# A nanobody against a Helicobacter GP-PDE domain protein

Our target was a GP-PDE domain-containing protein from Helicobacter: MLILGHPLIPSPRFIFIKNTDDIHSSTNNDIVYFEAHPKNLELAKYCFENSVNFSVVFLLHKTETDIFFLFNAFKPHYYIFKDIKQAITAQSHATNYLLDSKILFSMDLNDTELWEICAKNQIDGVISKDLILLK

Our starting binder was this nanobody: QVQLQESGGGLVQAGGSLRLSCAASGSSLSDYLVGWYRQAPGKQRELVAVILKEFTNYADSVKGRFTISRDNAKNTVYLQMDSLRPEDTAVYYCNADDLYDDGDEYWGQGTQVTVSS

Folding the sequences together gives this model.
């Protein structure tokens, strides 16, 4: 299981972006990120076409196979979920569609109960909520 | 309220083509996420293709053979299916989702596609 944002484990820098102008502040070792929302499909396309490493964060409460499937056309590095049930459902979809992208659950890394749930459900990884500024 | 009606299904020989239509009434589909799903007997319903505005994607099993498109003037989404195989035999369903937290999801009644070997 991947662990991002642990104090003892090196992780890439995650940079929130709103548009393509924000990408200029990133480096090759950075991962840019934004909300997995239809308004950001052009931004995802730009990142894919320009080989910018990006991730998308799901803030919606319901799991949308269609949205997940649309963003998959642009091969995000991570799919990041703030809801554990959505992360578990997305992990099942990623397995069925043989995606290269990894499913991450954004959580407090000190929450041992959530650790056990993620491990039991074979989630690809967890990320510290402090690395992802989108609420 | 959106009502969806699929059409264009039928019997076709392997290697043949069909064009499915999903016509909407009640509201414009132009801002909806529209998907084509299929369900073969004894199997789970699976996503085949999606379209939102100019963005599309396809299941690997149909990529290069199927094309989803939209005609906003006719309020209709199409699935052009080429190089059909017996494994494409299923009931095909159109789905429309307005993508808001309290938004509605709509399904058509389905159209049968049968591909003979």
């Amino acid at each position: 299981m991947l662990i991002l944002g642990h104090p003892l484990i090196p992780s890439p820098r995650f940079i929130f972006i709103k548009n393509t102008d924000d990408i200029h502040s990133s480096t090759n070792n950075d991962i840019v990120y934004f909300e997995a929302h239809p308004k950001n499909l052009e931004l995802a396309k730009y990142c894919f076409e320009n080989s910018v490493n990006f991730s998308v964060v799901f803030l919606l409460h319901k799991t949308e196979t269609d949205i997940f499937f649309l963003f998959n056309a642009f091969k995000p590095h991570y799919y990041i979920f703030k809801d554990i049930k959505q992360a578990i459902t997305a992990q099942s979809h990623a397995t069925n569609y043989l995606l290269d992208s990894k499913i991450l659950f954004s959580m407090d890394l000190n929450d041992t109960e959530l650790w056990e749930i993620c491990a039991k459900n074979q989630i690809d990884g967890v990320i510290s909520k402090d690395l992802i500024l989108l609420k | 309220q959106v009502q969806l009606q699929e059409s264009g299904g039928g019997l076709v020989q392997a290697g043949g083509s069909l064009r499915l239509s999903c016509a909407a009434s009640g509201s414009s589909l132009s801002d909806y996420l529209v998907g084509w799903y299929r369900q073969a007997p004894g199997k789970q319903r699976e996503l085949v293709a999606v379209i939102l505005k100019e963005f599309t994607n396809y299941a690997d099993s149909v990529k290069g053979r199927f094309t989803i498109s939209r005609d906003n003037a006719k309020n209709t989404v199409y699935l052009q299916m080429d190089s059909l195989r017996p494994e494409d035999t299923a009931v095909y369903y159109c789905n429309a989702d307005d993508l808001y937290d309290d938004g509605d999801e709509y399904w058509g009644q389905g159209t049968q596609v049968t591909v003979s070997s």

Residues are numbered sequentially along each chain. The target site included a helical stretch from Thr65 to Phe74, with Pro38, Leu41, Glu42, Lys62, Glu64 and Tyr97 nearby. Every structure and binding effect here was inferred by computation, and none was observed. Each design was compared with the template, meaning the best binder so far, which at first had no reliable pose on the target.

## The CDR2 loop

We began with Phe55Leu, at a position with no contacts we could trust. There was reason to expect weaker binding, so the template stayed. The leucine version lacked a dependable pose too, leaving no contacts to explain the loss.

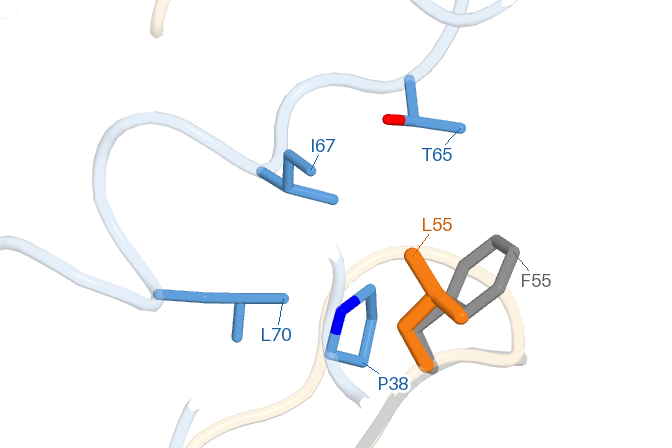
Phe55Leu near target Pro38, Thr65, Ile67 and Leu70, with the old binder laid onto the new pose, the old side chain gray, the new one orange and target residues blue. Only one of the repeated predictions is pictured each time, with dashes for its possible hydrogen bonds; the text goes by what most predictions agree on, which may be fewer bonds.

Next came Asn57Arg, where the old residue's partners were equally uncertain. Its predicted effect on binding was unfavorable. The long, positive side chain left the pose unresolved, and we kept asparagine.

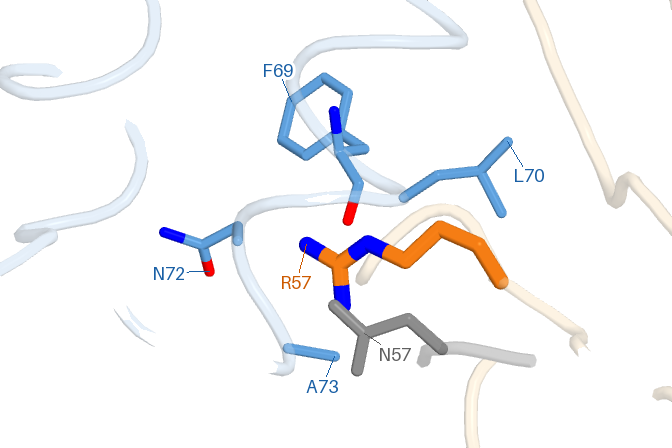
Asn57Arg beside target Phe69, Leu70, Asn72 and Ala73.

Thr56Phe changed the residue between those two, also without established contacts. The predictions flagged a possible affinity gain, and this became the template. The binder now had a pose, although Phe56 only grazed the target's Leu70 and Ala73. Perhaps the ring helped indirectly, by shaping CDR2.

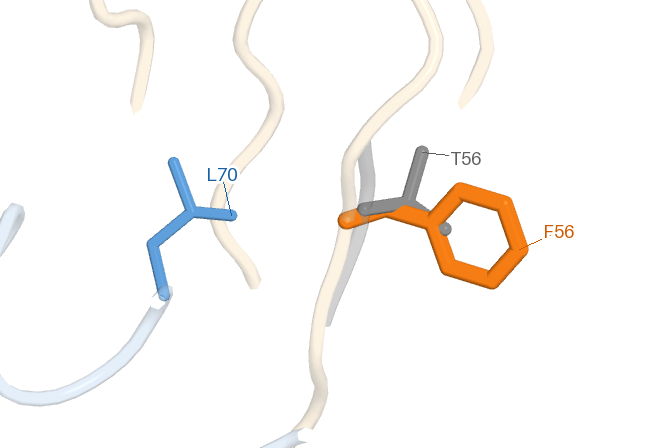
Thr56Phe with target Leu70.

## CDR3 and the patch around Pro38

Leu99Trp replaced a leucine that rested against the target's Pro38 and Ile67. With it installed, the nanobody was predicted to be a far superior binder, and we carried it forward. Tryptophan kept both contacts and reached target His61 and Glu64, while the binder's Tyr100 gained contact with Pro38. The broad indole ring probably covered surface that leucine could not span.

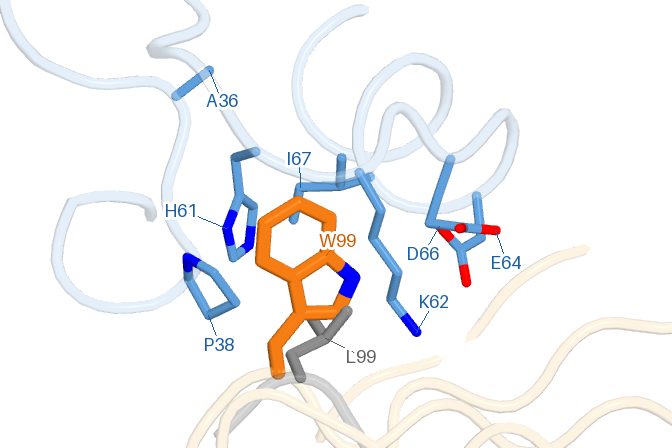
Leu99Trp among target Pro38, His61, Glu64 and Ile67.

Trp99Met then exchanged that ring, with its contacts to Pro38, His61, Glu64 and Ile67, for a flexible chain. We had reason to expect much weaker binding. Methionine held on to Pro38 alone. Taken with leucine, this suggested that a large, flat surface mattered more than hydrophobicity by itself, so Trp99 stayed.

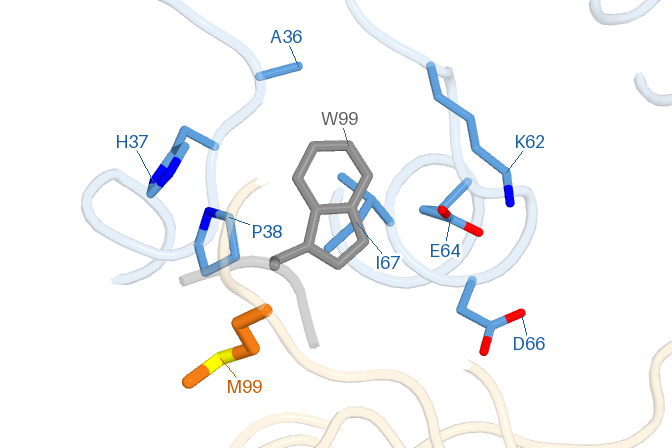
Trp99Met among target Pro38, Glu64 and Ile67.

## Around Asp66 and the target helix

Val50Arg altered a CDR2 valine nestled against target Asp66, Phe69 and Leu70. The computed effect on binding was strongly unfavorable, and the pose became unreliable. Arginine could in principle pair with Asp66, but this snug, largely hydrophobic spot probably could not accommodate its length and charge.

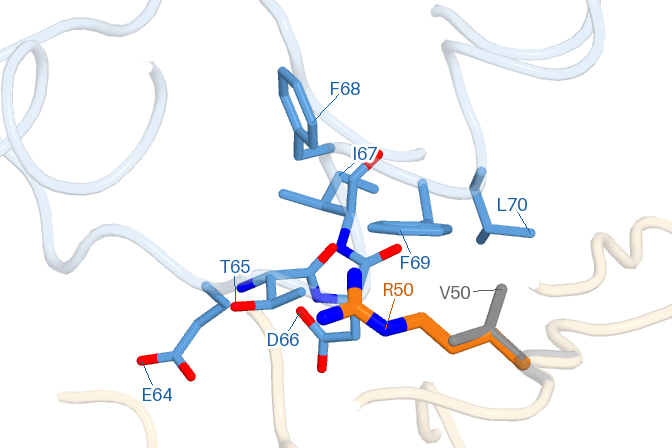
Val50Arg, laid onto the earlier pose, with target Asp66, Phe69 and Leu70.

In CDR1, Leu33Phe enlarged a residue lying against target Asp66, Ile67 and Leu70. It was flagged for a large predicted affinity loss. Phenylalanine kept those partners and added Pro38, and the binder's Tyr37 formed a hydrogen bond to Asp66. However, Trp99 lost Ile67 while picking up target His37. The ring may have crowded Trp99, at a cost the new contacts did not repay.

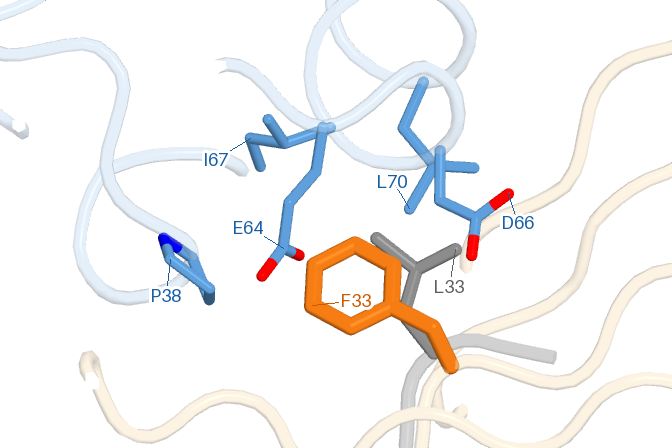
Leu33Phe with target Pro38, Asp66, Ile67 and Leu70.

Asp97Ile removed a CDR3 charge that formed a salt bridge with target Lys62 but also sat near the negative Asp66. The resulting nanobody was predicted to be an inferior binder. Isoleucine leaned on target Thr63 and Asp66, binder Tyr37 again hydrogen-bonded to Asp66, and Trp99 traded Glu64 for His37. Losing the bridge plausibly outweighed relieving the repulsion.

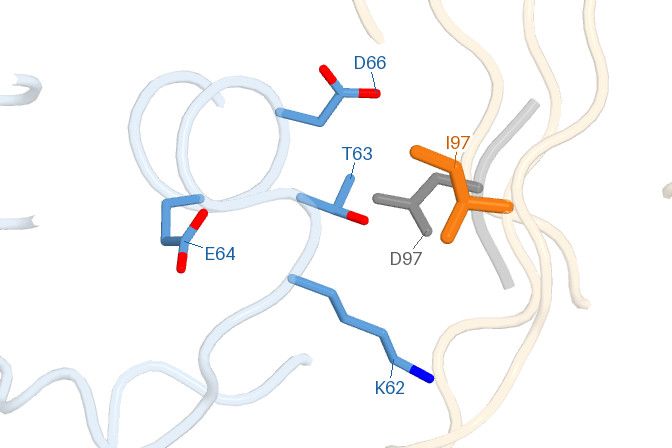
Asp97Ile with target Lys62, Thr63, Glu64 and Asp66.

Leu33Asn put a polar group where leucine met Asp66, Ile67 and Leu70. The modelling gave us reason to expect weaker binding. Asparagine made a hydrogen bond to Asp66 but let go of Ile67 and Leu70, apparently a poor exchange. The template remained unchanged.

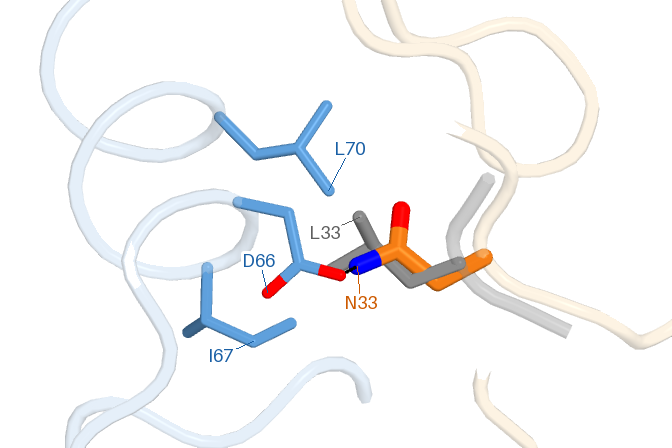
Leu33Asn with target Asp66, Ile67 and Leu70.

## Back to CDR2

Phe56Ser took away the ring that brushed target Leu70 and Ala73. Its predicted effect on binding was sharply unfavorable. Serine brushed the same residues, and Trp99 gained His37, so the contacts did not explain the drop. With both threonine and serine faring worse than phenylalanine, a role for the ring in supporting the loop remained plausible.

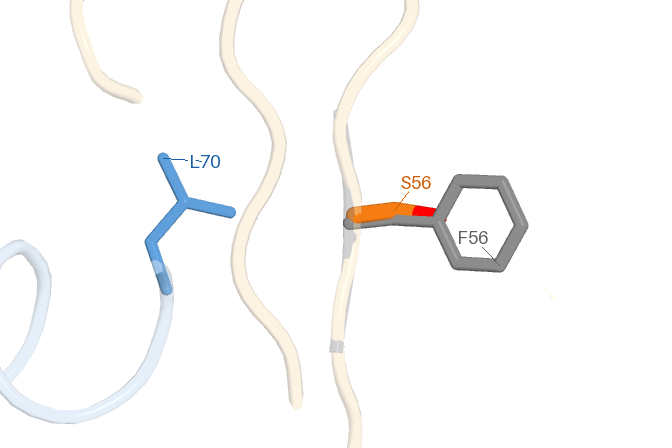
Phe56Ser with target Leu70.

Asn57Asp changed a residue that, in this template, hydrogen-bonded to the backbone of target Phe69 and touched Ala73. The predictions flagged a large possible affinity loss, and no trustworthy pose remained. Aspartate resembles asparagine in shape but cannot donate a side-chain hydrogen bond to a backbone carbonyl. Since arginine had also fared worse, the position seemed to favor a compact, neutral donor.

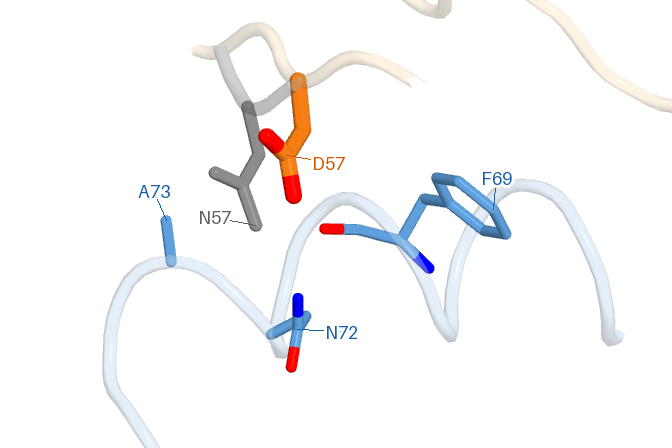
Asn57Asp with target Phe69, Asn72 and Ala73.

Leu52Ile moved the branch point of a side chain touching target Pro38 and Leu70. With this swap, the nanobody was predicted to be a roughly equivalent binder, and we retained leucine. Isoleucine kept only Pro38. The binder's Leu47 lost its backbone hydrogen bond to target Tyr97, Val50 lost Phe69 and Asn57 lost Ala73, while Trp99 gained His37. The contacts did not explain why those losses mattered so little.

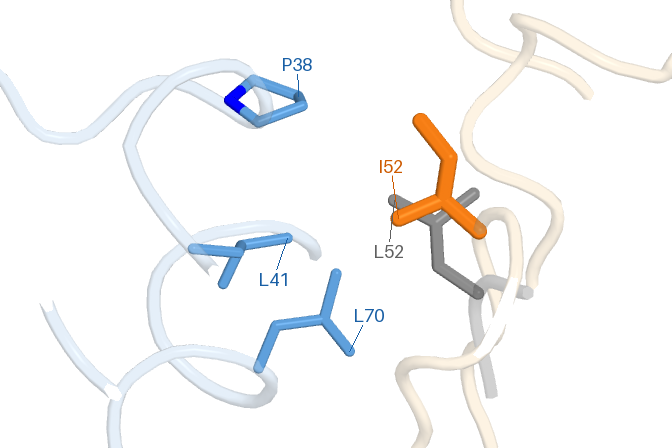
Leu52Ile with target Pro38, Leu41 and Leu70.

## CDR1 against the helix

Leu33Ile made the same change of shape at the leucine facing Asp66, Ile67 and Leu70. There was reason to expect stronger binding, and this became the template. Isoleucine retained all three partners. Trp99 gained target His37 but lost Glu64 and Ile67, and Tyr100 lost His37, so added contact was not the explanation. Isoleucine may simply have fitted better, staying hydrophobic without phenylalanine's bulk.

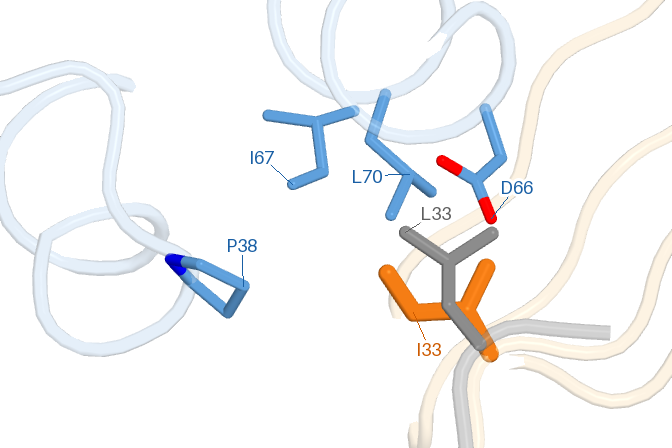
Leu33Ile with target Pro38, Asp66, Ile67 and Leu70.

## Acidic residues at the rim

Asp101Gly removed a CDR3 side chain that had no lasting contact with the target. The predicted effect on binding was essentially null, and the template stood. Glycine made no steady contact either, though Trp99 regained Glu64 and Ile67, and Tyr100 regained His37. Those particular contacts seemed able to come and go at little cost.

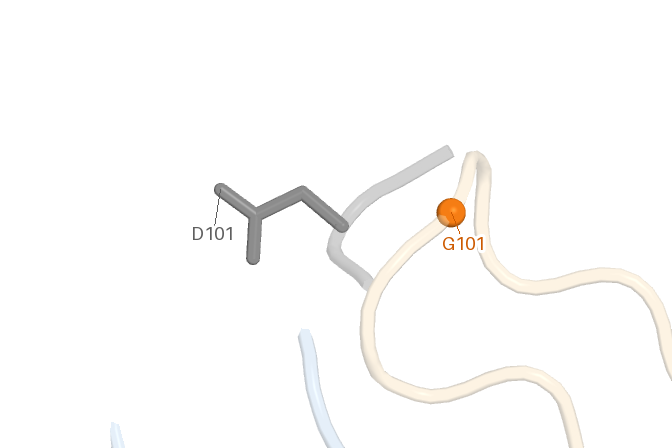
Asp101Gly, with the old binder laid onto the new pose and no target residue close enough to draw.

Glu54Asp shortened a CDR2 side chain lying near the target's similarly charged Glu42. The predictions flagged it as probably neutral for affinity, so we kept glutamate. Aspartate withdrew from Glu42 and found no stable partner. The repulsion may have been mild, as is common where water screens charges.

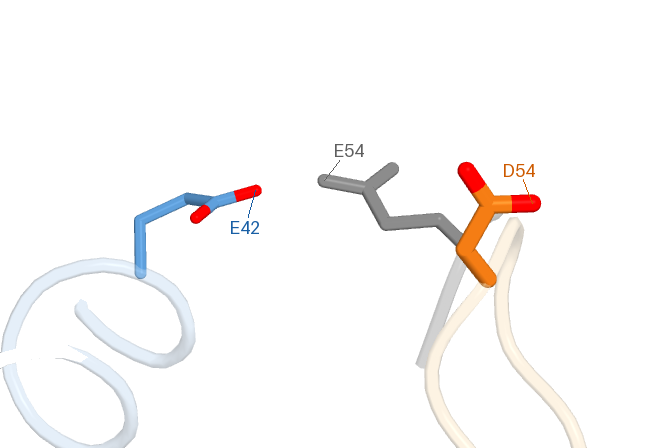
Glu54Asp with target Glu42.

## The assembled interface

The best design carried Leu33Ile/Thr56Phe/Leu99Trp: QVQLQESGGGLVQAGGSLRLSCAASGSSLSDYIVGWYRQAPGKQRELVAVILKEFFNYADSVKGRFTISRDNAKNTVYLQMDSLRPEDTAVYYCNADDWYDDGDEYWGQGTQVTVSS

It had a confidently modelled interface and was predicted to bind far better than the starting nanobody.

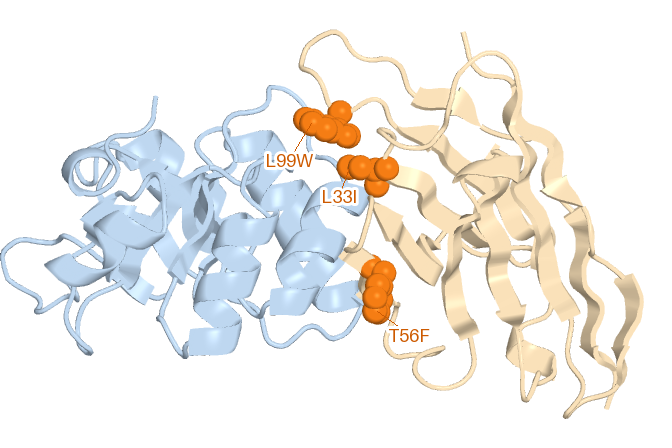
The final complex, with the target pale blue, the binder pale orange and the side chains that differ from the start as orange spheres.

So what did this target want? The predictions favored compact hydrophobic side chains against its helix: the binder's Ile33 on Asp66, Ile67 and Leu70, and Val50 on Asp66, Phe69 and Leu70, with leucine or isoleucine at 52 beside Pro38. In the framework, Leu47 lay on target Thr65 and Phe69, and both it and Glu46 met Tyr97, though neither was varied.

The predictions also favored aromatic rings at three binder positions. Trp99 covered target His37 and Pro38, Phe55 lay against Leu41, Glu42, Lys45 and Phe74, and Phe56 mattered despite scant contact. Among polar residues, they favored the neutral Asn57 for its hydrogen bond to the Phe69 backbone. They also preferred Asp97 to isoleucine, although its bridge to Lys62 was absent from the final model. Binder positions 54 and 101 tolerated the swaps tried.

The predictions argued against a bulky or polar residue at 33, arginine at 50, a charge at 57, and smaller side chains at 55, 56 or 99. Throughout, they appeared to reward a good fit more than an extra contact.